User: The target is the DUF928 domain-containing protein from Leptothoe kymatousa.

Target sequence: MVQRYKTLCLLALIGGGFCIQEHATAQVTDQLTESTRVRDSLPADNWSFWPDDNDQPPQRTVSGASRGNCSADDLVALMPSSQYGMTSKSRPEVLVATAVESPRKALFSIQSTDDYYYETYVELPDTSGIVSLSLPPEAPELAADELYQWSLILMCNERLRPDSPALQGWIKTHPLENTLARASLDQATEYRNAHLWYDMISLLADLRIQEPNNQDVHDAWHSILDVTNLTDVANEPILN

Starting nanobody: EVQLVESGGGLVQAGGSLRLSCVASGIKSNIYVMAWYRQPPGNERDWVATISLTGTYYADSVKGRFTVSRDNAKNTLYLQMNSLEPEDTATYYCWDFPRNIWGQGTLVTVSS

The predicted pose of the binder on its target:
Amino acid sequence: MVQRYKTLCLLALIGGGFCIQEHATAQVTDQLTESTRVRDSLPADNWSFWPDDNDQPPQRTVSGASRGNCSADDLVALMPSSQYGMTSKSRPEVLVATAVESPRKALFSIQSTDDYYYETYVELPDTSGIVSLSLPPEAPELAADELYQWSLILMCNERLRPDSPALQGWIKTHPLENTLARASLDQATEYRNAHLWYDMISLLADLRIQEPNNQDVHDAWHSILDVTNLTDVANEPILN
Amino acid sequence: EVQLVESGGGLVQAGGSLRLSCVASGIKSNIYVMAWYRQPPGNERDWVATISLTGTYYADSVKGRFTVSRDNAKNTLYLQMNSLEPEDTATYYCWDFPRNIWGQGTLVTVSS
Repeated sequence: MVQRYKTLCLLALIGGGFCIQEHATAQVTDQLTESTRVRDSLPADNWSFWPDDNDQPPQRTVSGASRGNCSADDLVALMPSSQYGMTSKSRPEVLVATAVESPRKALFSIQSTDDYYYETYVELPDTSGIVSLSLPPEAPELAADELYQWSLILMCNERLRPDSPALQGWIKTHPLENTLARASLDQATEYRNAHLWYDMISLLADLRIQEPNNQDVHDAWHSILDVTNLTDVANEPILN
Repeated sequence: EVQLVESGGGLVQAGGSLRLSCVASGIKSNIYVMAWYRQPPGNERDWVATISLTGTYYADSVKGRFTVSRDNAKNTLYLQMNSLEPEDTATYYCWDFPRNIWGQGTLVTVSS
């Protein structure tokens, strides 16, 4: 019914075009006032599907047979159930939740079917929390529009065994045009809408650090982890 | 299409040496993380050695006696076995981590 009130605006201008602009401005204003208490429900969507039917991941099993006193039960990759995500970045961040009793060393690697391979040893913290793993500056950058597999193999007793517990996931690089320039929930929404899992989840983690008392950030973070069945790690601190 | 083929097994006297090879075929990219396992008669597979791009790792029972290496130009993994003991008698397998594939194995018998 607010629309009928704007009929008066059309008659007053006779030229027509200016009433349309005032009409559009009023609609934008009404939308902004309507949303004063609305949580950003960033989520919440079907991350379980493969974003491009032409880019199916290779069939691979996770090496996870436990040997001795070493287990992957204490490590969780912050990934959708598909273990697949996209990124617009040439050095995406992979988030992993760790526990106090996790082994302190692991091998982080990224590879493609086309000759890309990089590996680096990482030290995992001795406290529970979420850590970010990424390619160091000396590593070659990931090329655009390519499929990569990352792996994190635990070094139980400081040994690399391929049957050691491991996490893995898939990265599809995809450039994003017209991105917002600043860290915000609006930018995280843009990443979500573009299916850029790695960009979105790392941005939300950064916002948790920078704005620890922001309820909208808290709600967005928990919402995305709930719909991806990661609720058990949603309250873990982001570690440096 | 990717296959791993071990060779170089055989009968050897205790204290002797043997070199195993594992040739990977049907691979578009290089071999990066690979391992040797062994299965003694009547027992489960045991890890022997791992090689990554930047490191090598050994089970305690073979450390100092065995050396894992590779030739990426030939897509070949090697296991140099020195100071062999009767307890080293097993079928030796190579394994490729990212692809989770095994070779068919090569039998090593160490006589006392």

Reply: All structures and outcomes here come from computation, not from experiment.

User: What does L53->E/P98->R do? In the binder, CDR2's L53 rests against target Y117 and E119, with a backbone hydrogen bond to E119, while CDR3's P98 touches target Q111.

Reply: Predicted binding is reduced, so the starting nanobody remains the working design. E53 keeps the leucine's contacts, and R98 adds hydrogen bonds to target Q149 and the S112 backbone. Placing a negative charge beside target E119 may outweigh those gains, though either replacement could be responsible.

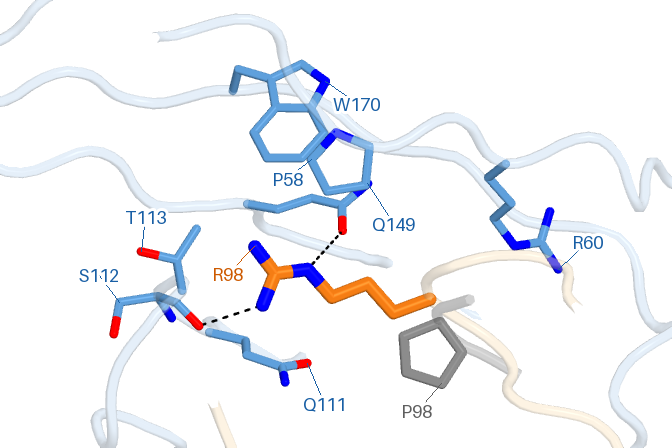
P98->R is shown near target Q111, S112 and Q149, with the old side chain gray, the new one orange and target residues blue. The close-ups each come from a single predicted structure, whose polar contacts are dashed; a bond that most other predictions lack is treated as absent in the text.

User: How about L53->Q/N100->D? L53 lies against target Y117 and E119, and N100 in CDR3 only grazes target T61.

Reply: Predicted binding is essentially unchanged, and the working design stays. Q53 preserves the leucine's contacts, while D100 finds no lasting partner. Position 53 seems to tolerate a neutral polar side chain of similar size.

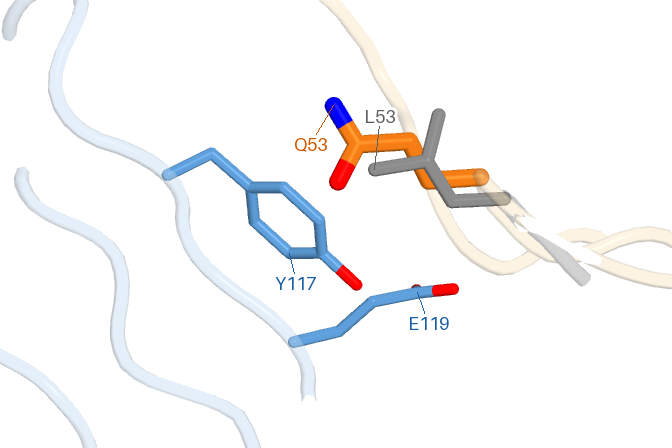
L53->Q is shown beside target Y117 and E119.

User: And Y32->L/T50->K? Y32 in CDR1 leans on target Y117. T50 in CDR2 touches target L160 and P162 and hydrogen-bonds to the L160 backbone.

Reply: This design is expected to be a much weaker binder. It has no reliable placement on the target, so its contacts are unknown. A long, charged lysine may not fit where threonine sits, but the loss of tyrosine could also matter.

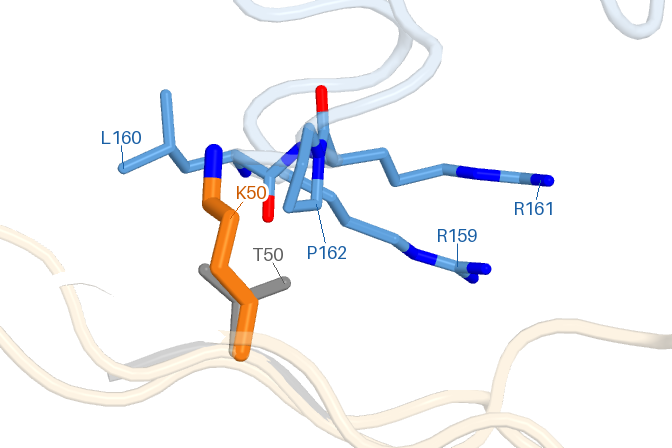
T50->K is overlaid on the working design's pose, near target L160, R161 and P162.

User: What happens with L53->S/T54->V? Both old residues contact target E119. L53 also meets target Y117, and T54 hydrogen-bonds to target E119 and Y121.

Reply: Predicted affinity decreases sharply, and no dependable binding arrangement emerges. Valine resembles threonine in shape but lacks its hydroxyl, and serine offers less surface than leucine. Together they probably loosen the hold around target E119.

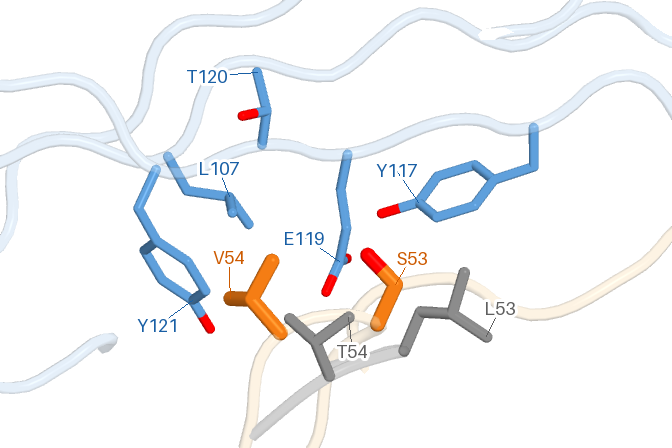
L53->S/T54->V is overlaid on the working design's pose, beside target Y117, E119 and Y121.

User: What about V33->A/T50->N? V33 in CDR1 brushes target L107, Y117, E119 and L160, while T50 bonds to the target's L160 backbone and touches P162.

Reply: The pair is expected to hurt greatly. The modelled complex is too uncertain to show new contacts. Both replacements remove a beta-branched side chain, which might spoil the fit around target L160.

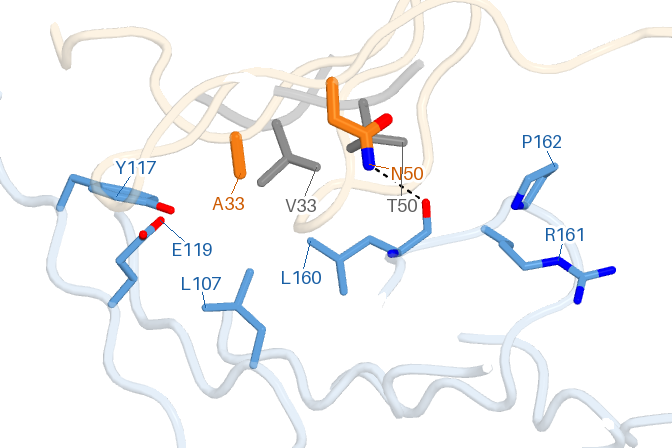
V33->A/T50->N is shown with target L107, E119, L160 and P162.

User: How does P98->F/N100->D fare? P98 sits against target Q111, and N100 lightly touches target T61.

Reply: Predicted binding is improved, and this becomes the working design. F98 keeps target Q111 and also reaches Y117 and I153, while D100 has no stable contact. The larger ring plausibly covers more of the target's strand surface, although neither replacement is tested alone.

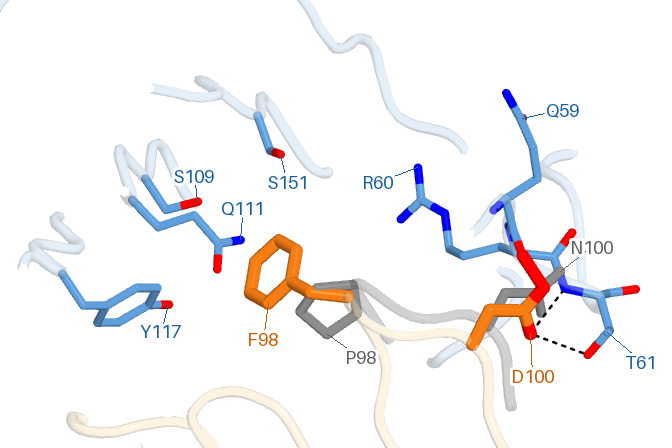
P98->F/N100->D is shown with target T61, S109, Q111 and Y117.

User: On that background, what does Y57->L/F97->Y do? Y57 in CDR2 hydrogen-bonds to target Y121 and nestles among Y121, M155, R159 and L160. F97 in CDR3 touches target I153.

Reply: It gives a poorer predicted binder. Y97 keeps target I153 and adds a hydrogen bond to R60, but L57 retains only target R159 and L160. Losing the target's Y121 and M155 likely costs more than the new bond returns.

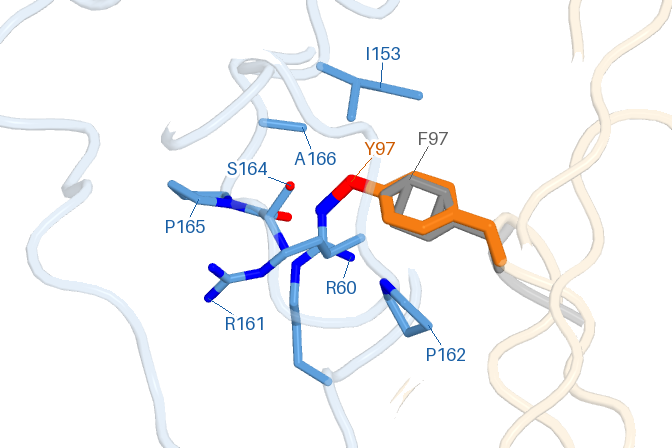
F97->Y is shown near target R60, I153 and P162.

User: And Y57->V/R99->V? Y57 spans target Y121, M155, R159 and L160, whereas R99 in CDR3 has no consistent target partner.

Reply: Predicted binding is greatly reduced. V57 reaches only target R159, V99 makes no lasting contact, and binder Y58 loses its backbone hydrogen bond to target R159. Valine seems too short to stand in for the tyrosine, though an indirect effect at position 99 is possible.

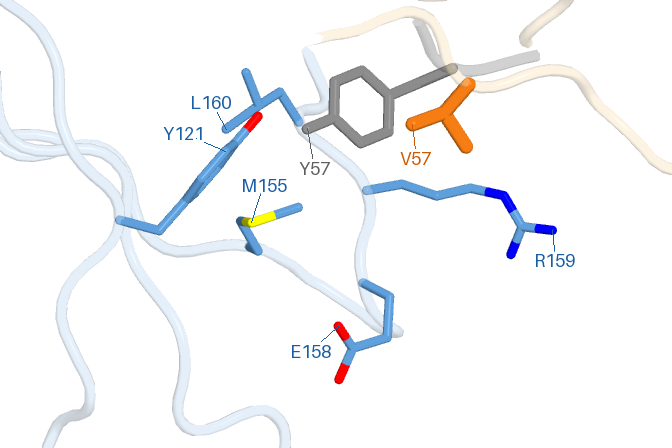
Y57->V is shown with target Y121, M155, R159 and L160.

User: What comes of Y32->L/F98->W? Both old rings touch target Y117, and F98 also meets target Q111 and I153.

Reply: Predicted affinity decreases steeply. L32 still touches target Y117, and W98 adds target S109 and S151 to the phenylalanine's contacts. Apart from the lost bond between binder Y58 and target R159, the contacts do little to explain the drop.

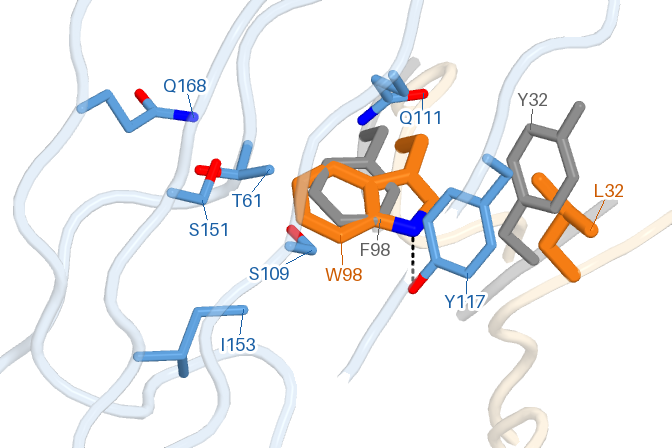
Y32->L/F98->W is shown with target S109, Q111, Y117, S151 and I153.

User: How about S52->H/T54->Y? These small CDR2 residues both hydrogen-bond to target E119, and T54 also bonds to target Y121.

Reply: This design is expected to be a weaker binder. H52 bonds to target E119 and Y121 and touches L107 and L160. Y54 bonds to target E119 but only rests against Y121. Binder Y57 loses its packing against target Y121, and binder Y58 its bond to target R159, so the bulkier rings may displace their neighbors.

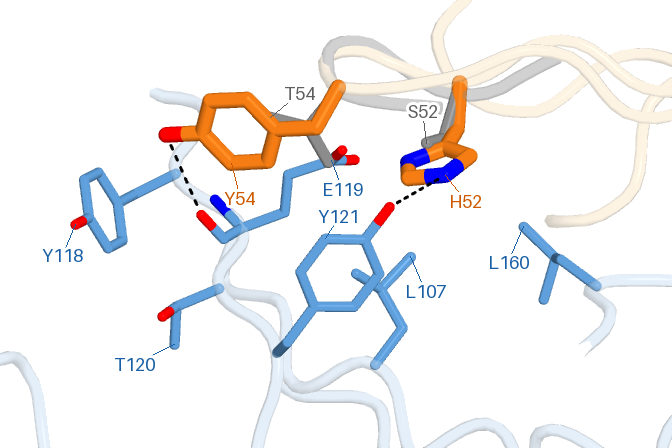
S52->H/T54->Y is shown with target L107, E119, Y121 and L160.

User: What does Y32->N/Y57->R do? Y32 contacts target Y117, and Y57 bonds to target Y121 while touching M155, R159 and L160.

Reply: It is expected to hurt badly. N32 keeps target Y117 and bonds to Q111, but R57 trades the tyrosine's contacts for a bond to the target's E158 backbone. The nanobody shifts, and its A35 and W47 lose target P162. Removing the ring at 57 and adding positive charge near target R159 may both contribute.

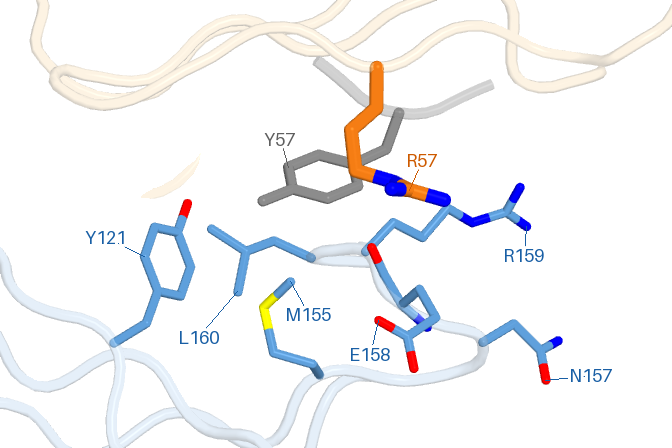
Y57->R is shown near target Y121, E158, R159 and L160.

User: And L53->Q/F97->S? L53 meets target Y117 and E119, and F97 rests on target I153.

Reply: The result is a far poorer predicted binder. Q53 retains the old contacts, but S97 loses target I153 and merely grazes P162. Since L53->Q appears earlier in a design with little change, removing the ring at 97 is the likelier cause.

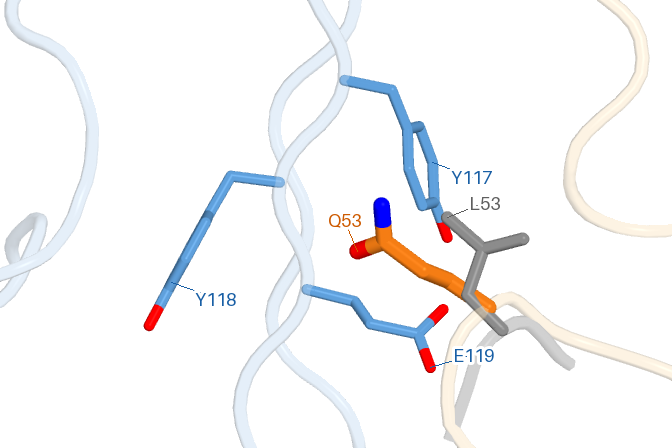
L53->Q is shown with target Y117, Y118 and E119.

User: What happens with S52->A/F97->R? S52 hydrogen-bonds to target E119, and F97 lies against target I153.

Reply: Predicted binding is strongly reduced. A52 only brushes target E119 and L160, while R97 leaves target I153 to touch P162 and bond to its backbone. The missing hydroxyl, the missing ring or both could account for this.

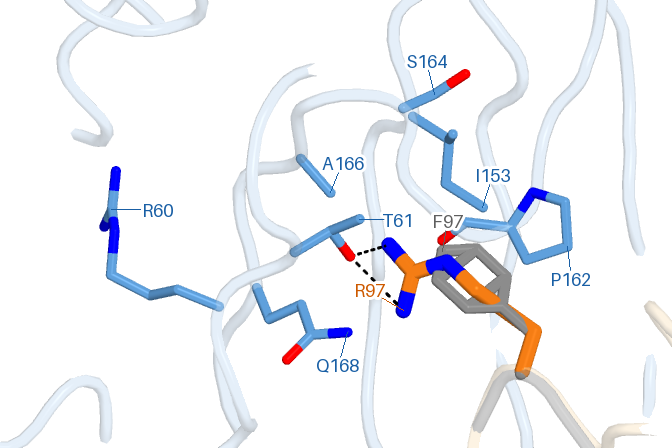
F97->R is shown near target R60, I153 and P162.

User: How does N30->G/F97->H fare? N30 in CDR1 has no regular target contact, and F97 touches target I153.

Reply: Predicted affinity increases, making this the working design. H97 keeps target I153, hydrogen-bonds to target S151 and uses its backbone to bond to target R60. Histidine may suit this spot by combining a flat ring with polar atoms. G30 has no lasting contact but could alter its loop's shape, so the credit cannot be divided.

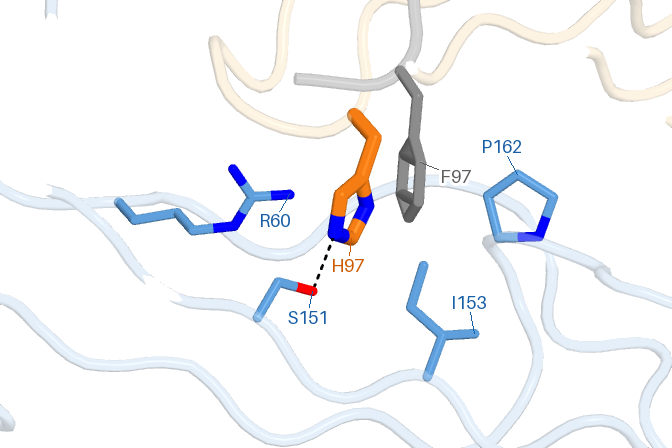
F97->H is shown with target R60, S151, I153 and P162.

User: Which design is best overall, and what does this target want from a binder?

Reply: The best carries N30->G/F97->H/P98->F/N100->D and is expected to be a much stronger binder than the starting nanobody, with a confidently modelled interface.

Final sequence: EVQLVESGGGLVQAGGSLRLSCVASGIKSGIYVMAWYRQPPGNERDWVATISLTGTYYADSVKGRFTVSRDNAKNTLYLQMNSLEPEDTATYYCWDHFRDIWGQGTLVTVSS

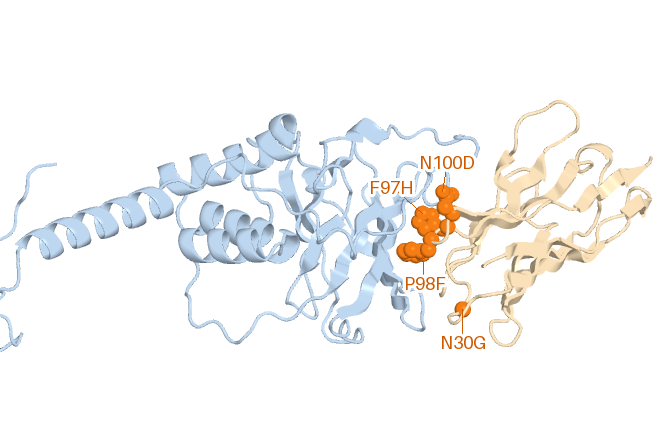
The whole final complex is shown with the target pale blue, the binder pale orange and side chains that differ from the start as orange spheres.

The predictions favor moderately sized rings in CDR3: H97 against target S151 and I153, and F98 across the strands bearing target Q111, Y117 and Q149. In the final model, binder D100 also meets target R60 and T61.

In CDR2, they favor small hydroxyl side chains, with T50 at the target's L160 backbone and S52 and T54 at target E119. Position 53 accepts leucine or glutamine, and tyrosine at 57 links target Y121 to the M155 to L160 stretch. Binder Y37, W47, D60 and W95 hold the target loop from R159 to D163, but are never varied.

Because the replacements come in pairs, the warnings for single positions are inferences. The predictions disfavor designs that replace Y32, T50 or Y57, remove the ring at 97, enlarge 98 to tryptophan, put an acid at 53, or exchange the small hydroxyl residues at 52 and 54 for bulky or nonpolar ones. Extra contacts alone do not ensure better predicted binding.